# Fitting a nanobody to a DUF192 protein

How does a binder grip a surface that mixes exposed strand backbone, aromatic rings and charged side chains? Backbone needs hydrogen-bond partners, rings favor close nonpolar contact, and charges are costly to bury unpaired. A bacterial DUF192 domain-containing protein poses this problem to a 121-residue nanobody.

Target sequence: MKPDSPPSLAWARLWLRTAGWLLCALVLASCNHKTTRPAVLPAETEKAASAAPEESDMQPQMNLAKTSVTLTTPDGRQMTLIAQIASSEPEKAKGLMYRSSLPESEGMLFPYDHEEELGFYMANCYISLDMIFMNRDKVVIGIMKRAKPMDPTVLTIGKPSQYVLEVNGGFTDRHNIAVGTRLAWDSGKGAP

Starting nanobody: QVQLQESGGGLVQPGGSLRLSCAASGRTISGYPASWFRQAPGKEREFVATATASGGKTFYADSVQGRFTVSRDNAKNTVYLQMNSLKPEDTAVYYCAIGRGLHRALVFLYWGQGTQVTVSS

Co-folded model of the target and the binder:
């Protein structure tokens, strides 16, 4: 039984700061695929999730790594934006919360290790967002348009995704971004 | 490992009620968000309701708001969906899901097998 890789660096720091924890996970070389489920859900992380936010936690996160993202529509049109990358679980949890604006040419990328059913909601988001869901091949398979600010409804597309790009609400209509659009970015900057 | 078993589905007349249960084994689930989804034939799975960790808050899809209530009993390691004023469009297989994540971003890692709800006159 071999232990799985530890969580990302930010996840590990959160773990340690919230009072130690345990929580672990397995596999052989031919492995595989084992596993879209190595994630043991640590109690300390969930405990932090249920806590009331501190005042410092109610500020937008502005200092995330960035990458250039190219979108290519099925008819061959291309455009580029700059996405901040929410790599760790705490970064994904905050996302674009507390932002008062988001430039049209910017977004936030949420990469995951495997295709899973993902859910997002708009709690503490002051601006409307389009959520662009992608499969493991970075092809758009669903879009939630103009998600309502502060709406606690969990938004899903009903099928597994591995990446989400959040952009200004209405972006996908203004730029005719559709299912089948392909995205590309430099995976060496903390995004797979 | 977490295993989830839904129960309580069945055939019911429009306007009727059902209570679904999702019993978890293998791990205590009180520290994790628990959600209900449904899938009608030929449609994508859609969100129905979620209860946050520790039972603090609940959230509902617009189509069920005011009719459905999600709750949990941590002592029984079980999540419930009370469905009232059922309509034919509520006909679907209902799934329980347990996820991880904080605030805006959830990953649903464990799913039950589903229980059929049929609303028909």
């Amino acid at each position: 039984m071999k232990p799985d890789s530890p969580p990302s660096l930010a996840w590990a720091r959160l773990w340690l700061r919230t009072a130690g924890w345990l929580l672990c996970a397995l596999v052989l070389a031919s492995c595989n695929h084992k596993t879209t489920r190595p994630a043991v859900l640590p109690a300390e992380t969930e405990k932090a999730a249920s806590a009331a936010p501190e005042e410092s936690d109610m500020q937008p996160q502005m200092n995330l790594a960035k990458t250039s993202v190219t979108l290519t529509t099925p008819d061959g049109r291309q455009m580029t934006l700059i996405a901040q990358i929410a790599s760790s679980e705490p970064e994904k949890a905050k996302g674009l919360m507390y932002r008062s604006s988001l430039p049209e040419s910017e977004g936030m990328l949420f990469p995951y290790d495997h295709e899973e059913e993902l859910g997002f909601y708009m709690a503490n988001c002051y601006i409307s967002l389009d959520m662009i869901f992608m499969n493991r091949d970075k092809v758009v398979i669903g879009i939630m348009k103009r998600a309502k600010p502060m709406d606690p409804t969990v938004l899903t597309i009903g099928k597994p995704s591995q990446y989400v790009l959040e952009v200004n609400g209405g972006f996908t209509d203004r730029h005719n971004i559709a299912v089948g659009t392909r995205l590309a970015w430099d995976s060496g900057k903390g995004a797979p | 490992q977490v295993q989830l078993q839904e129960s309580g589905g069945g055939l019911v007349q429009p306007g009727g009620s059902l209570r679904l249960s999702c019993a978890a084994s293998g791990r205590t689930i009180s520290g994790y968000p628990a959600s209900w989804f449904r899938q009608a034939p030929g449609k994508e799975r859609e969100f129905v309701a979620t209860a946050t960790a520790s039972g603090g808050k609940t959230f509902y899809a617009d189509s069920v708001q005011g009719r459905f209530t999600v709750s949990r009993d941590n002592a029984k390691n079980t999540v419930y969906l009370q469905m009232n004023s059922l309509k034919p469009e509520d006909t679907a297989v209902y799934y329980c899901a347990i996820g991880r994540g904080l605030h805006r971003a959830l990953v649903f890692l464990y799913w039950g097998q589903g229980t059929q709800v049929t609303v028909s006159s």

Numbering runs sequentially along each chain, without an antibody numbering scheme. All structures and outcomes here come from computer prediction, and none is measured. Each variant is built on, and compared with, the best design so far, called the incumbent.

## 1. L106R

Q: What happens when Leu106 in the binder's CDR3 becomes arginine?

A: L106R is expected to hurt, so the starting design stays. Leu106 pairs its backbone with target Gly119 and rests against target Tyr121. The variant has no reliable predicted placement, so its contacts are unknown. A long, charged side chain may fit poorly beside that ring.

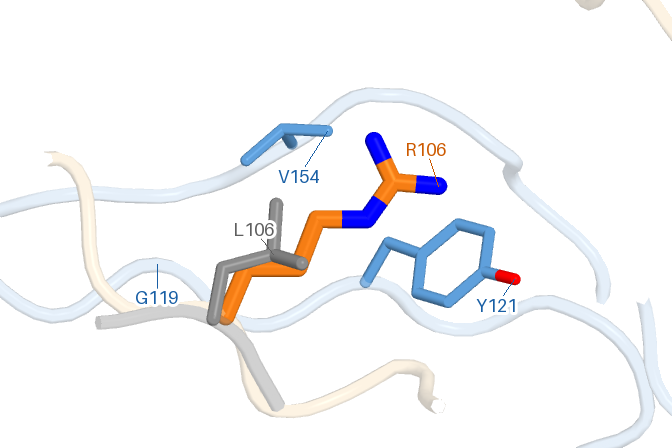
L106R near target Gly119, Tyr121 and Val154, with the old side chain gray, the new one orange and target residues blue. Throughout, dashed lines are the polar contacts of just the one model drawn; only those that persist from model to model count as bonds in the text.

## 2. T52R

Q: How does arginine fare in place of Thr52 in CDR2?

A: This mutation is expected to help, and the variant becomes the incumbent. Thr52 has no consistent partner, whereas Arg52 forms a salt bridge with target Glu46. Binder Arg104 also gains contact with target Lys94, and binder Tyr110 with target Leu41. The longer side chain plausibly spans a gap that threonine cannot.

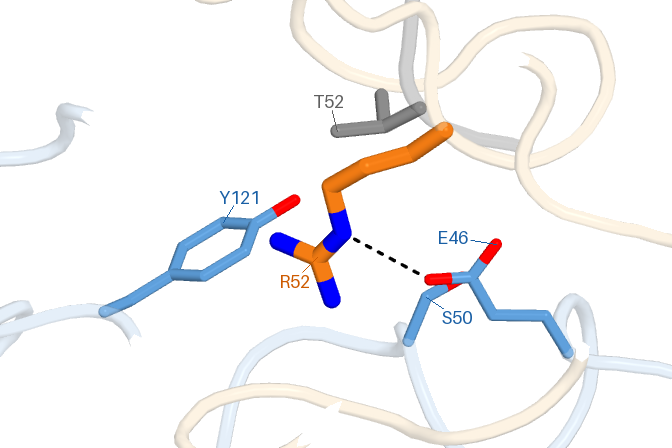
T52R with target Glu46, Ser50 and Tyr121.

## 3. R27N and L109F

Q: What comes of pairing R27N in CDR1 with L109F in CDR3?

A: Together they are expected to hurt, and both are dropped. Binder residue 27 touches target Leu41 either way. Phe109 trades leucine's contact with target Val40 for Leu41 and Pro42, and binder Arg45 gains a salt bridge to target Glu117. These contacts do not explain the decline, and neither mutation can be singled out.

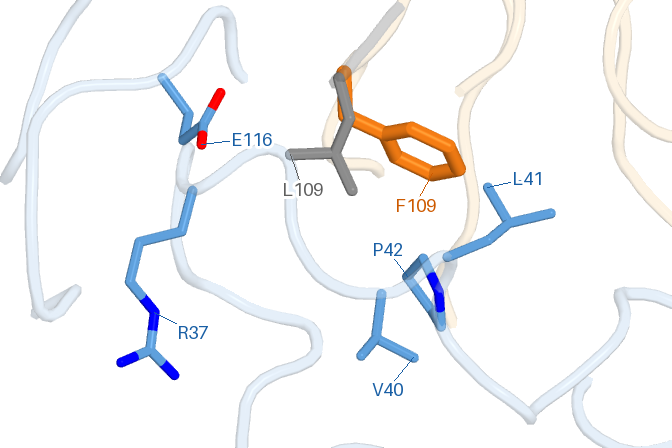
L109F with target Arg37, Val40, Leu41, Pro42 and Glu116.

## 4. R52K

Q: What if the binder's Arg52 becomes lysine?

A: R52K is expected to make little difference, so arginine stays. Lys52 gives up the salt bridge with target Glu46 and lies against target Tyr121, while binder Leu109 picks up target Ala39. That particular bridge therefore seems dispensable, and reach may be what both residues offer over threonine.

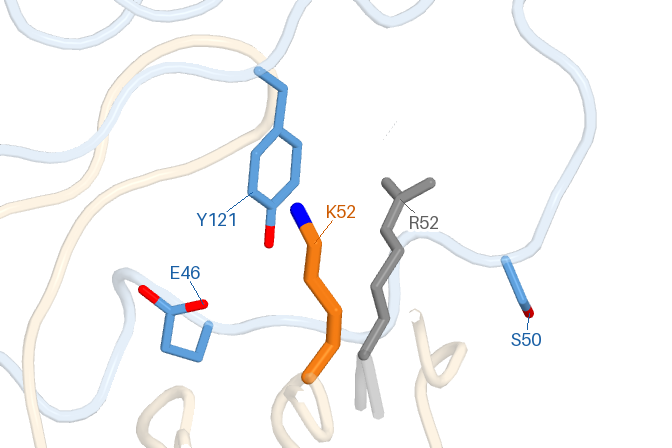
R52K with target Glu46, Ser50 and Tyr121.

## 5. Y110V

Q: What does valine do in place of Tyr110 in CDR3?

A: It is expected to help, and Y110V is carried forward. Tyrosine hydrogen-bonds to the backbone of target Ala39 and Val40. Valine cannot, but it keeps the contacts with target Ala39 and Leu41. Binder Tyr32 now meets target Thr45, and binder Arg45 bridges to target Glu117, although binder Asp62 comes near the like-charged target Asp151. The smaller side chain may let its neighbors settle better.

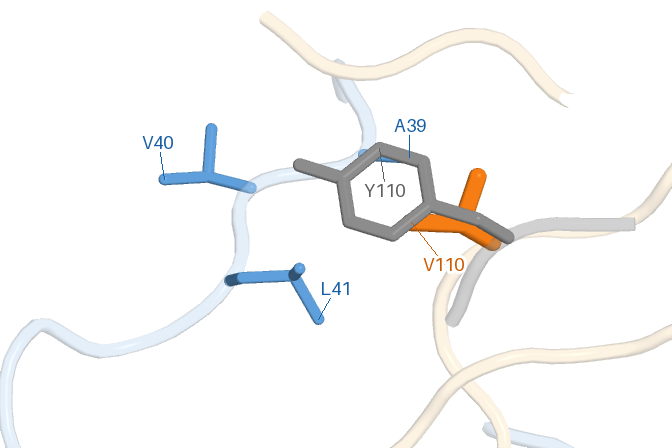
Y110V with target Ala39, Val40 and Leu41.

## 6. A105T

Q: How does threonine compare with Ala105 in CDR3?

A: A105T is expected to help and joins the incumbent. Threonine retains alanine's contacts with target Lys92 and Phe120 and also reaches target Phe110, while binder His103 loses target Met97. The small branched side chain probably fills spare room beside the aromatic rings.

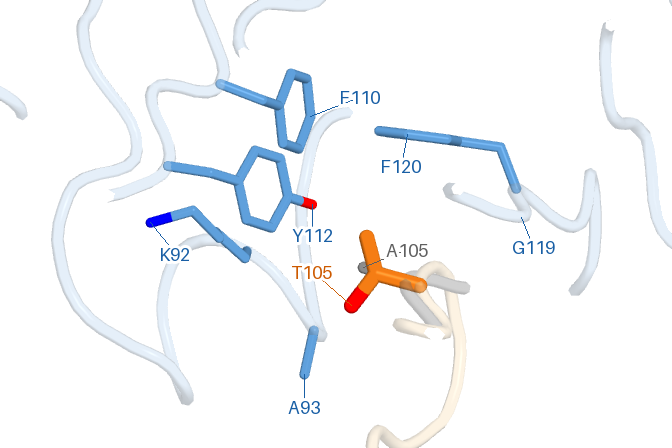
A105T with target Lys92, Ala93, Phe110, Tyr112, Gly119 and Phe120.

## 7. L102Y, T105Y and L109V

Q: What follows from making L102Y, T105Y and L109V together in CDR3?

A: The trio is expected to hurt badly and is discarded. The binder repositions, with residue 102 leaving target Glu46, Ala49 and Ser50 for Ala93. Tyr105 keeps target Lys92 and Phe120 but exchanges Phe110 for Ala93 and Tyr112. Residue 109 leaves target Glu116 and only grazes Ala39 and Leu41. Binder Arg52 and Ala53 also lose their bonds to target Glu46. Crowding by the tyrosines is a possible cause, though no mutation is isolated.

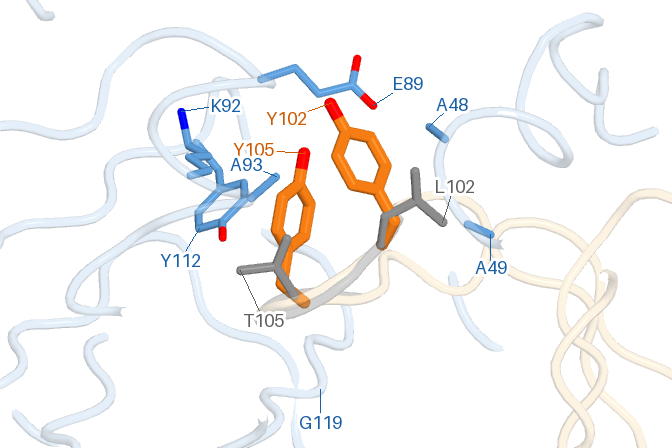
T105Y and L102Y with target Ala48, Ala49, Glu89, Lys92, Ala93, Tyr112 and Gly119.

## 8. A53G

Q: What is the effect of turning Ala53 in CDR2 into glycine?

A: The change is expected to hurt, so alanine remains. Ala53 touches target Glu46 and hydrogen-bonds to it through its backbone, while Gly53 holds no lasting contact. Binder Gly31 and Leu102 lose Glu46 as well, and Leu102 also loses target Ser50. Glycine's flexibility may loosen this whole patch.

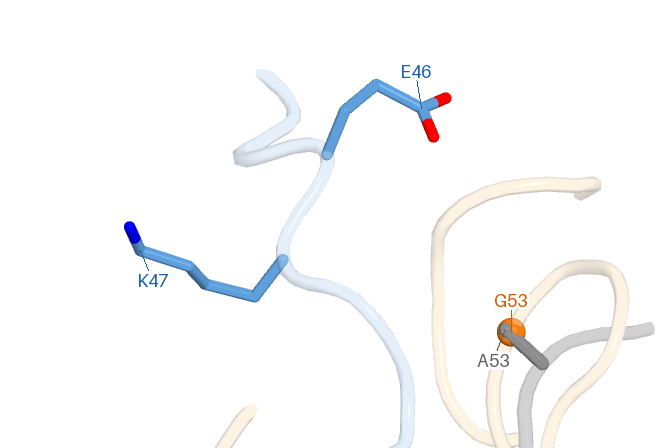
A53G with target Glu46 and Lys47.

## 9. F108L

Q: How does the design respond to leucine at Phe108 in CDR3?

A: F108L is expected to hurt considerably, and the incumbent stands. Leucine preserves the backbone pairing and contact with target Glu117 but misses Leu118 and Gly119. Binder Phe47 gains target Thr153, yet binder Arg52, Phe59 and Val107 lose contact with target Glu46, Tyr121 and Leu118, respectively. The broad, flat ring seems to cover this strand in a way leucine cannot.

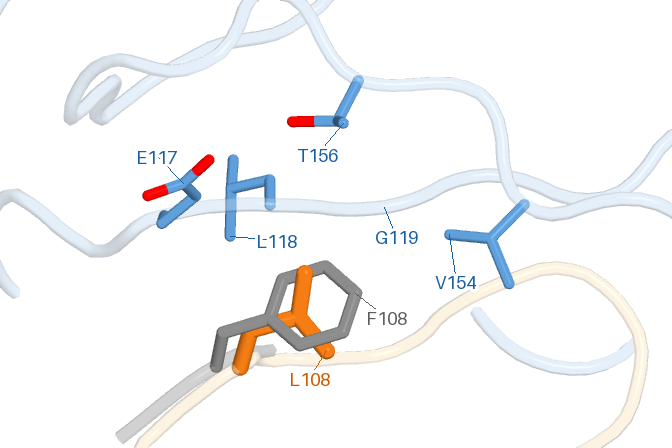
F108L with target Glu117, Leu118, Gly119, Val154 and Thr156.

## 10. P33D and K57S

Q: What results from combining P33D in CDR1 with K57S in CDR2?

A: The pair is expected to help, and both are kept. Pro33 sits against target Glu46, whereas Asp33 hydrogen-bonds to target Tyr121. Residue 57 has no regular partner before or after. The binder moves, bringing its Phe37, Phe47 and Arg52 against target Val154, Thr153 and Tyr121, respectively. Binder Val2 and Arg27 release target Leu41, and binder Gly31 releases target Glu46. The new hydrogen bond is an appealing explanation, but the mutations are not tested separately.

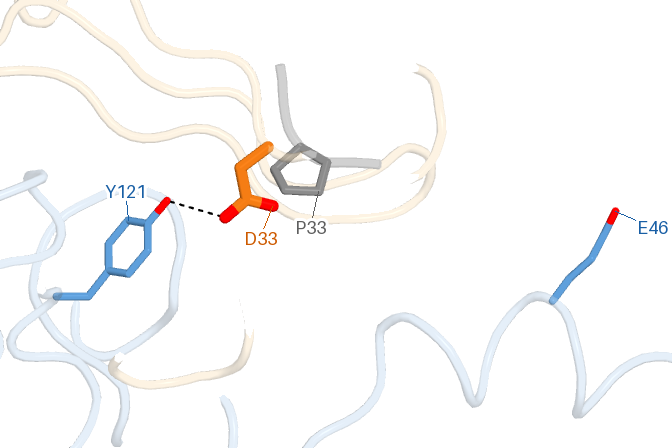
P33D with target Glu46 and Tyr121.

## 11. S35A, F59Y and R104I

Q: How do S35A in CDR1, F59Y in CDR2 and R104I in CDR3 fare together?

A: They are expected to hurt severely, and none is retained. Residue 35 loses a faint contact with target Val154, while residue 59 stays against target Pro152. Ile104 still touches target Ala93, Lys94 and Met97 and pairs with the Tyr121 backbone. However, it lacks arginine's salt bridge to target Glu166, contact with Cys125, backbone pairing with Ala93 and side-chain bond to the Tyr121 backbone. The binder shifts, and its Thr50 gains target Tyr121 and Val154. Losing arginine is the likeliest cause, though unproven.

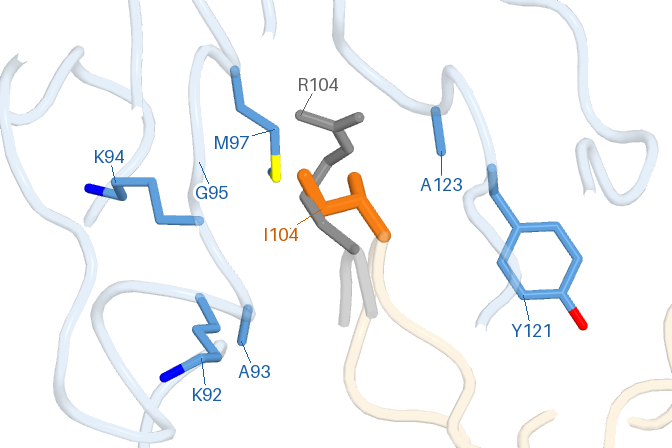
R104I with target Lys92, Ala93, Lys94, Gly95, Met97, Tyr121 and Ala123.

## 12. F59S, L102A and H103G

Q: What happens with F59S in CDR2 plus L102A and H103G in CDR3?

A: This combination is expected to help and becomes the incumbent. Ser59 keeps phenylalanine's contact with target Pro152, hydrogen-bonds to its backbone and reaches target Thr153. Leu102 had touched target Glu89 and Ala93, and His103 target Ala93; their replacements merely brush that area. As the binder resettles, its Thr50 takes over target Val154 from its Phe37, and its Thr105 regains target Phe110. Reduced bulk, the new bond or both could be responsible.

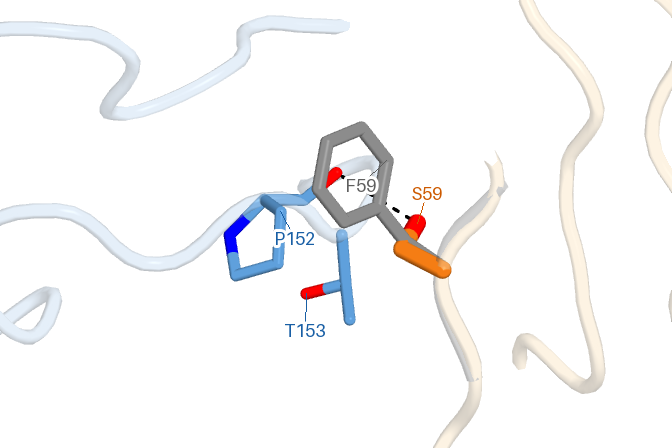
F59S with target Pro152 and Thr153, the old binder overlaid on the new pose.

## 13. R27G

Q: What does replacing Arg27 in CDR1 with glycine do?

A: The expected effect is about neutral, leaving the incumbent in place. Arg27 only skims target Leu23, and Gly27 has no persistent contact. Although the binder moves, this side chain appears to contribute little.

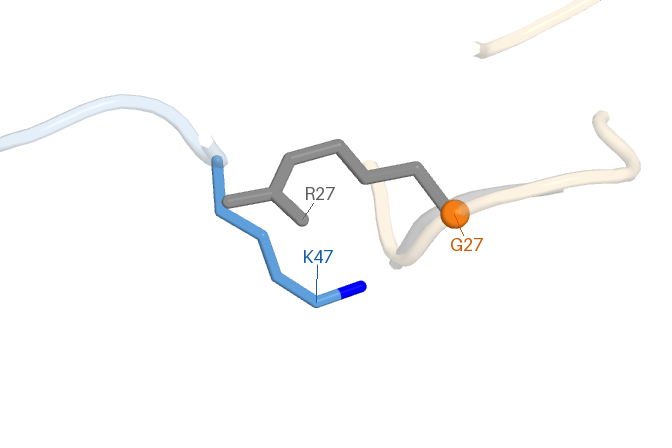
R27G with target Lys47, the old binder overlaid on the new pose.

## 14. R104V and V107Y

Q: What comes of R104V alongside V107Y, both in CDR3?

A: These mutations are expected to hurt greatly and are set aside. In the incumbent, Arg104 bonds to target Ala93, Tyr121 and Glu166, and Val107 lies against target Glu116. The variant yields no dependable arrangement to inspect. Valine lacks arginine's reach and charge, which again casts suspicion on position 104, but Tyr107 could also contribute.

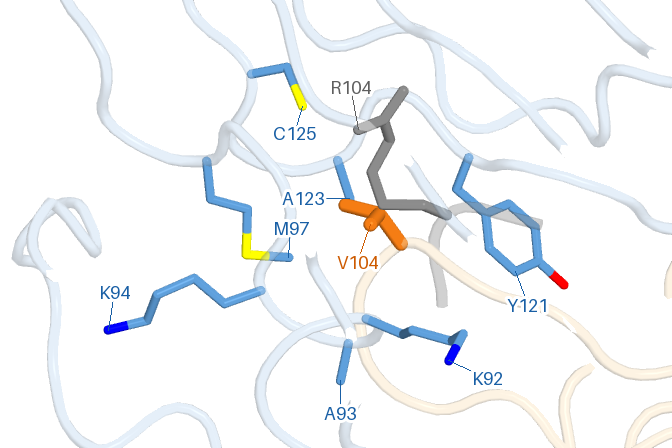
R104V with target Lys92, Ala93, Lys94, Met97, Tyr121, Ala123 and Cys125.

## 15. V107I, F108Q and L109V

Q: How does CDR3 respond to V107I, F108Q and L109V?

A: The set is expected to hurt, so the incumbent holds. Ile107 adds target Tyr112 to its Glu116 contact, and residue 109 moves from grazing target Leu26 to touching Glu117. Gln108 makes a backbone hydrogen bond to target Glu116 but loses phenylalanine's hold on Glu117, Leu118 and Val154. The binder shifts and its Phe37 regains target Val154, while its Ser59, Thr105 and Leu106 lose target Thr153, Phe110 and Tyr121, respectively. Given F108L, the missing ring is a reasonable suspect.

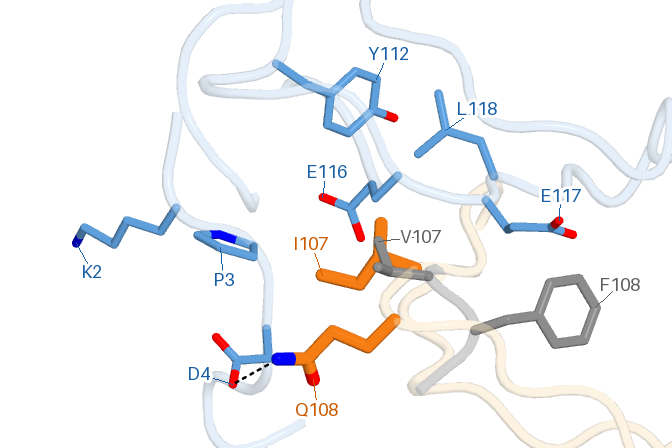
F108Q and V107I with target Lys2, Pro3, Asp4, Tyr112, Glu116, Glu117 and Leu118.

## The resulting design

Variant 12 is the best overall, carrying P33D, T52R, K57S, F59S, L102A, H103G, A105T and Y110V. Its interface is predicted with confidence and is expected to be far better than the starting one.

Final nanobody: QVQLQESGGGLVQPGGSLRLSCAASGRTISGYDASWFRQAPGKEREFVATARASGGSTSYADSVQGRFTVSRDNAKNTVYLQMNSLKPEDTAVYYCAIGRGAGRTLVFLVWGQGTQVTVSS

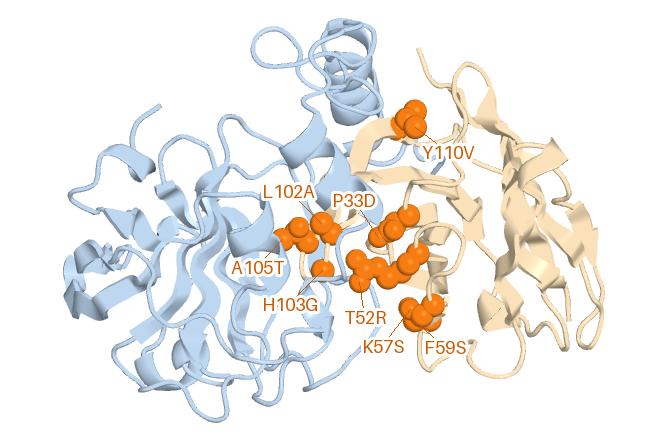
The final complex, with the target pale blue, the binder pale orange and side chains that differ from the start as orange spheres.

## What this target wants

The predictions favor a CDR3 that pairs its backbone with the target, joining binder Arg104 to Ala93 and Tyr121, Leu106 to Gly119, and Phe108 to Glu117. They favor a long, positive side chain at binder position 104 to reach target Glu166, a small branched one at 105 beside target Phe110 and Phe120, a nonpolar one at 106 and an aromatic ring at 108.

Around this core, they favor a long side chain at binder position 52 and a compact one at 110. Binder Asp33 and Ser59 supply hydrogen bonds to target Tyr121 and Pro152, though both arrive with other mutations. In the framework, binder Phe37 and Phe47 cover target Thr153, Val154 and Thr156, while binder Arg45 and Trp111 engage target Glu117.

The predictions disfavor arginine at binder position 106, leucine at 108 and, in the pose tested, glycine at 53. Combined mutations also suggest avoiding the loss of Arg104 or bulky rings at 102 and 105.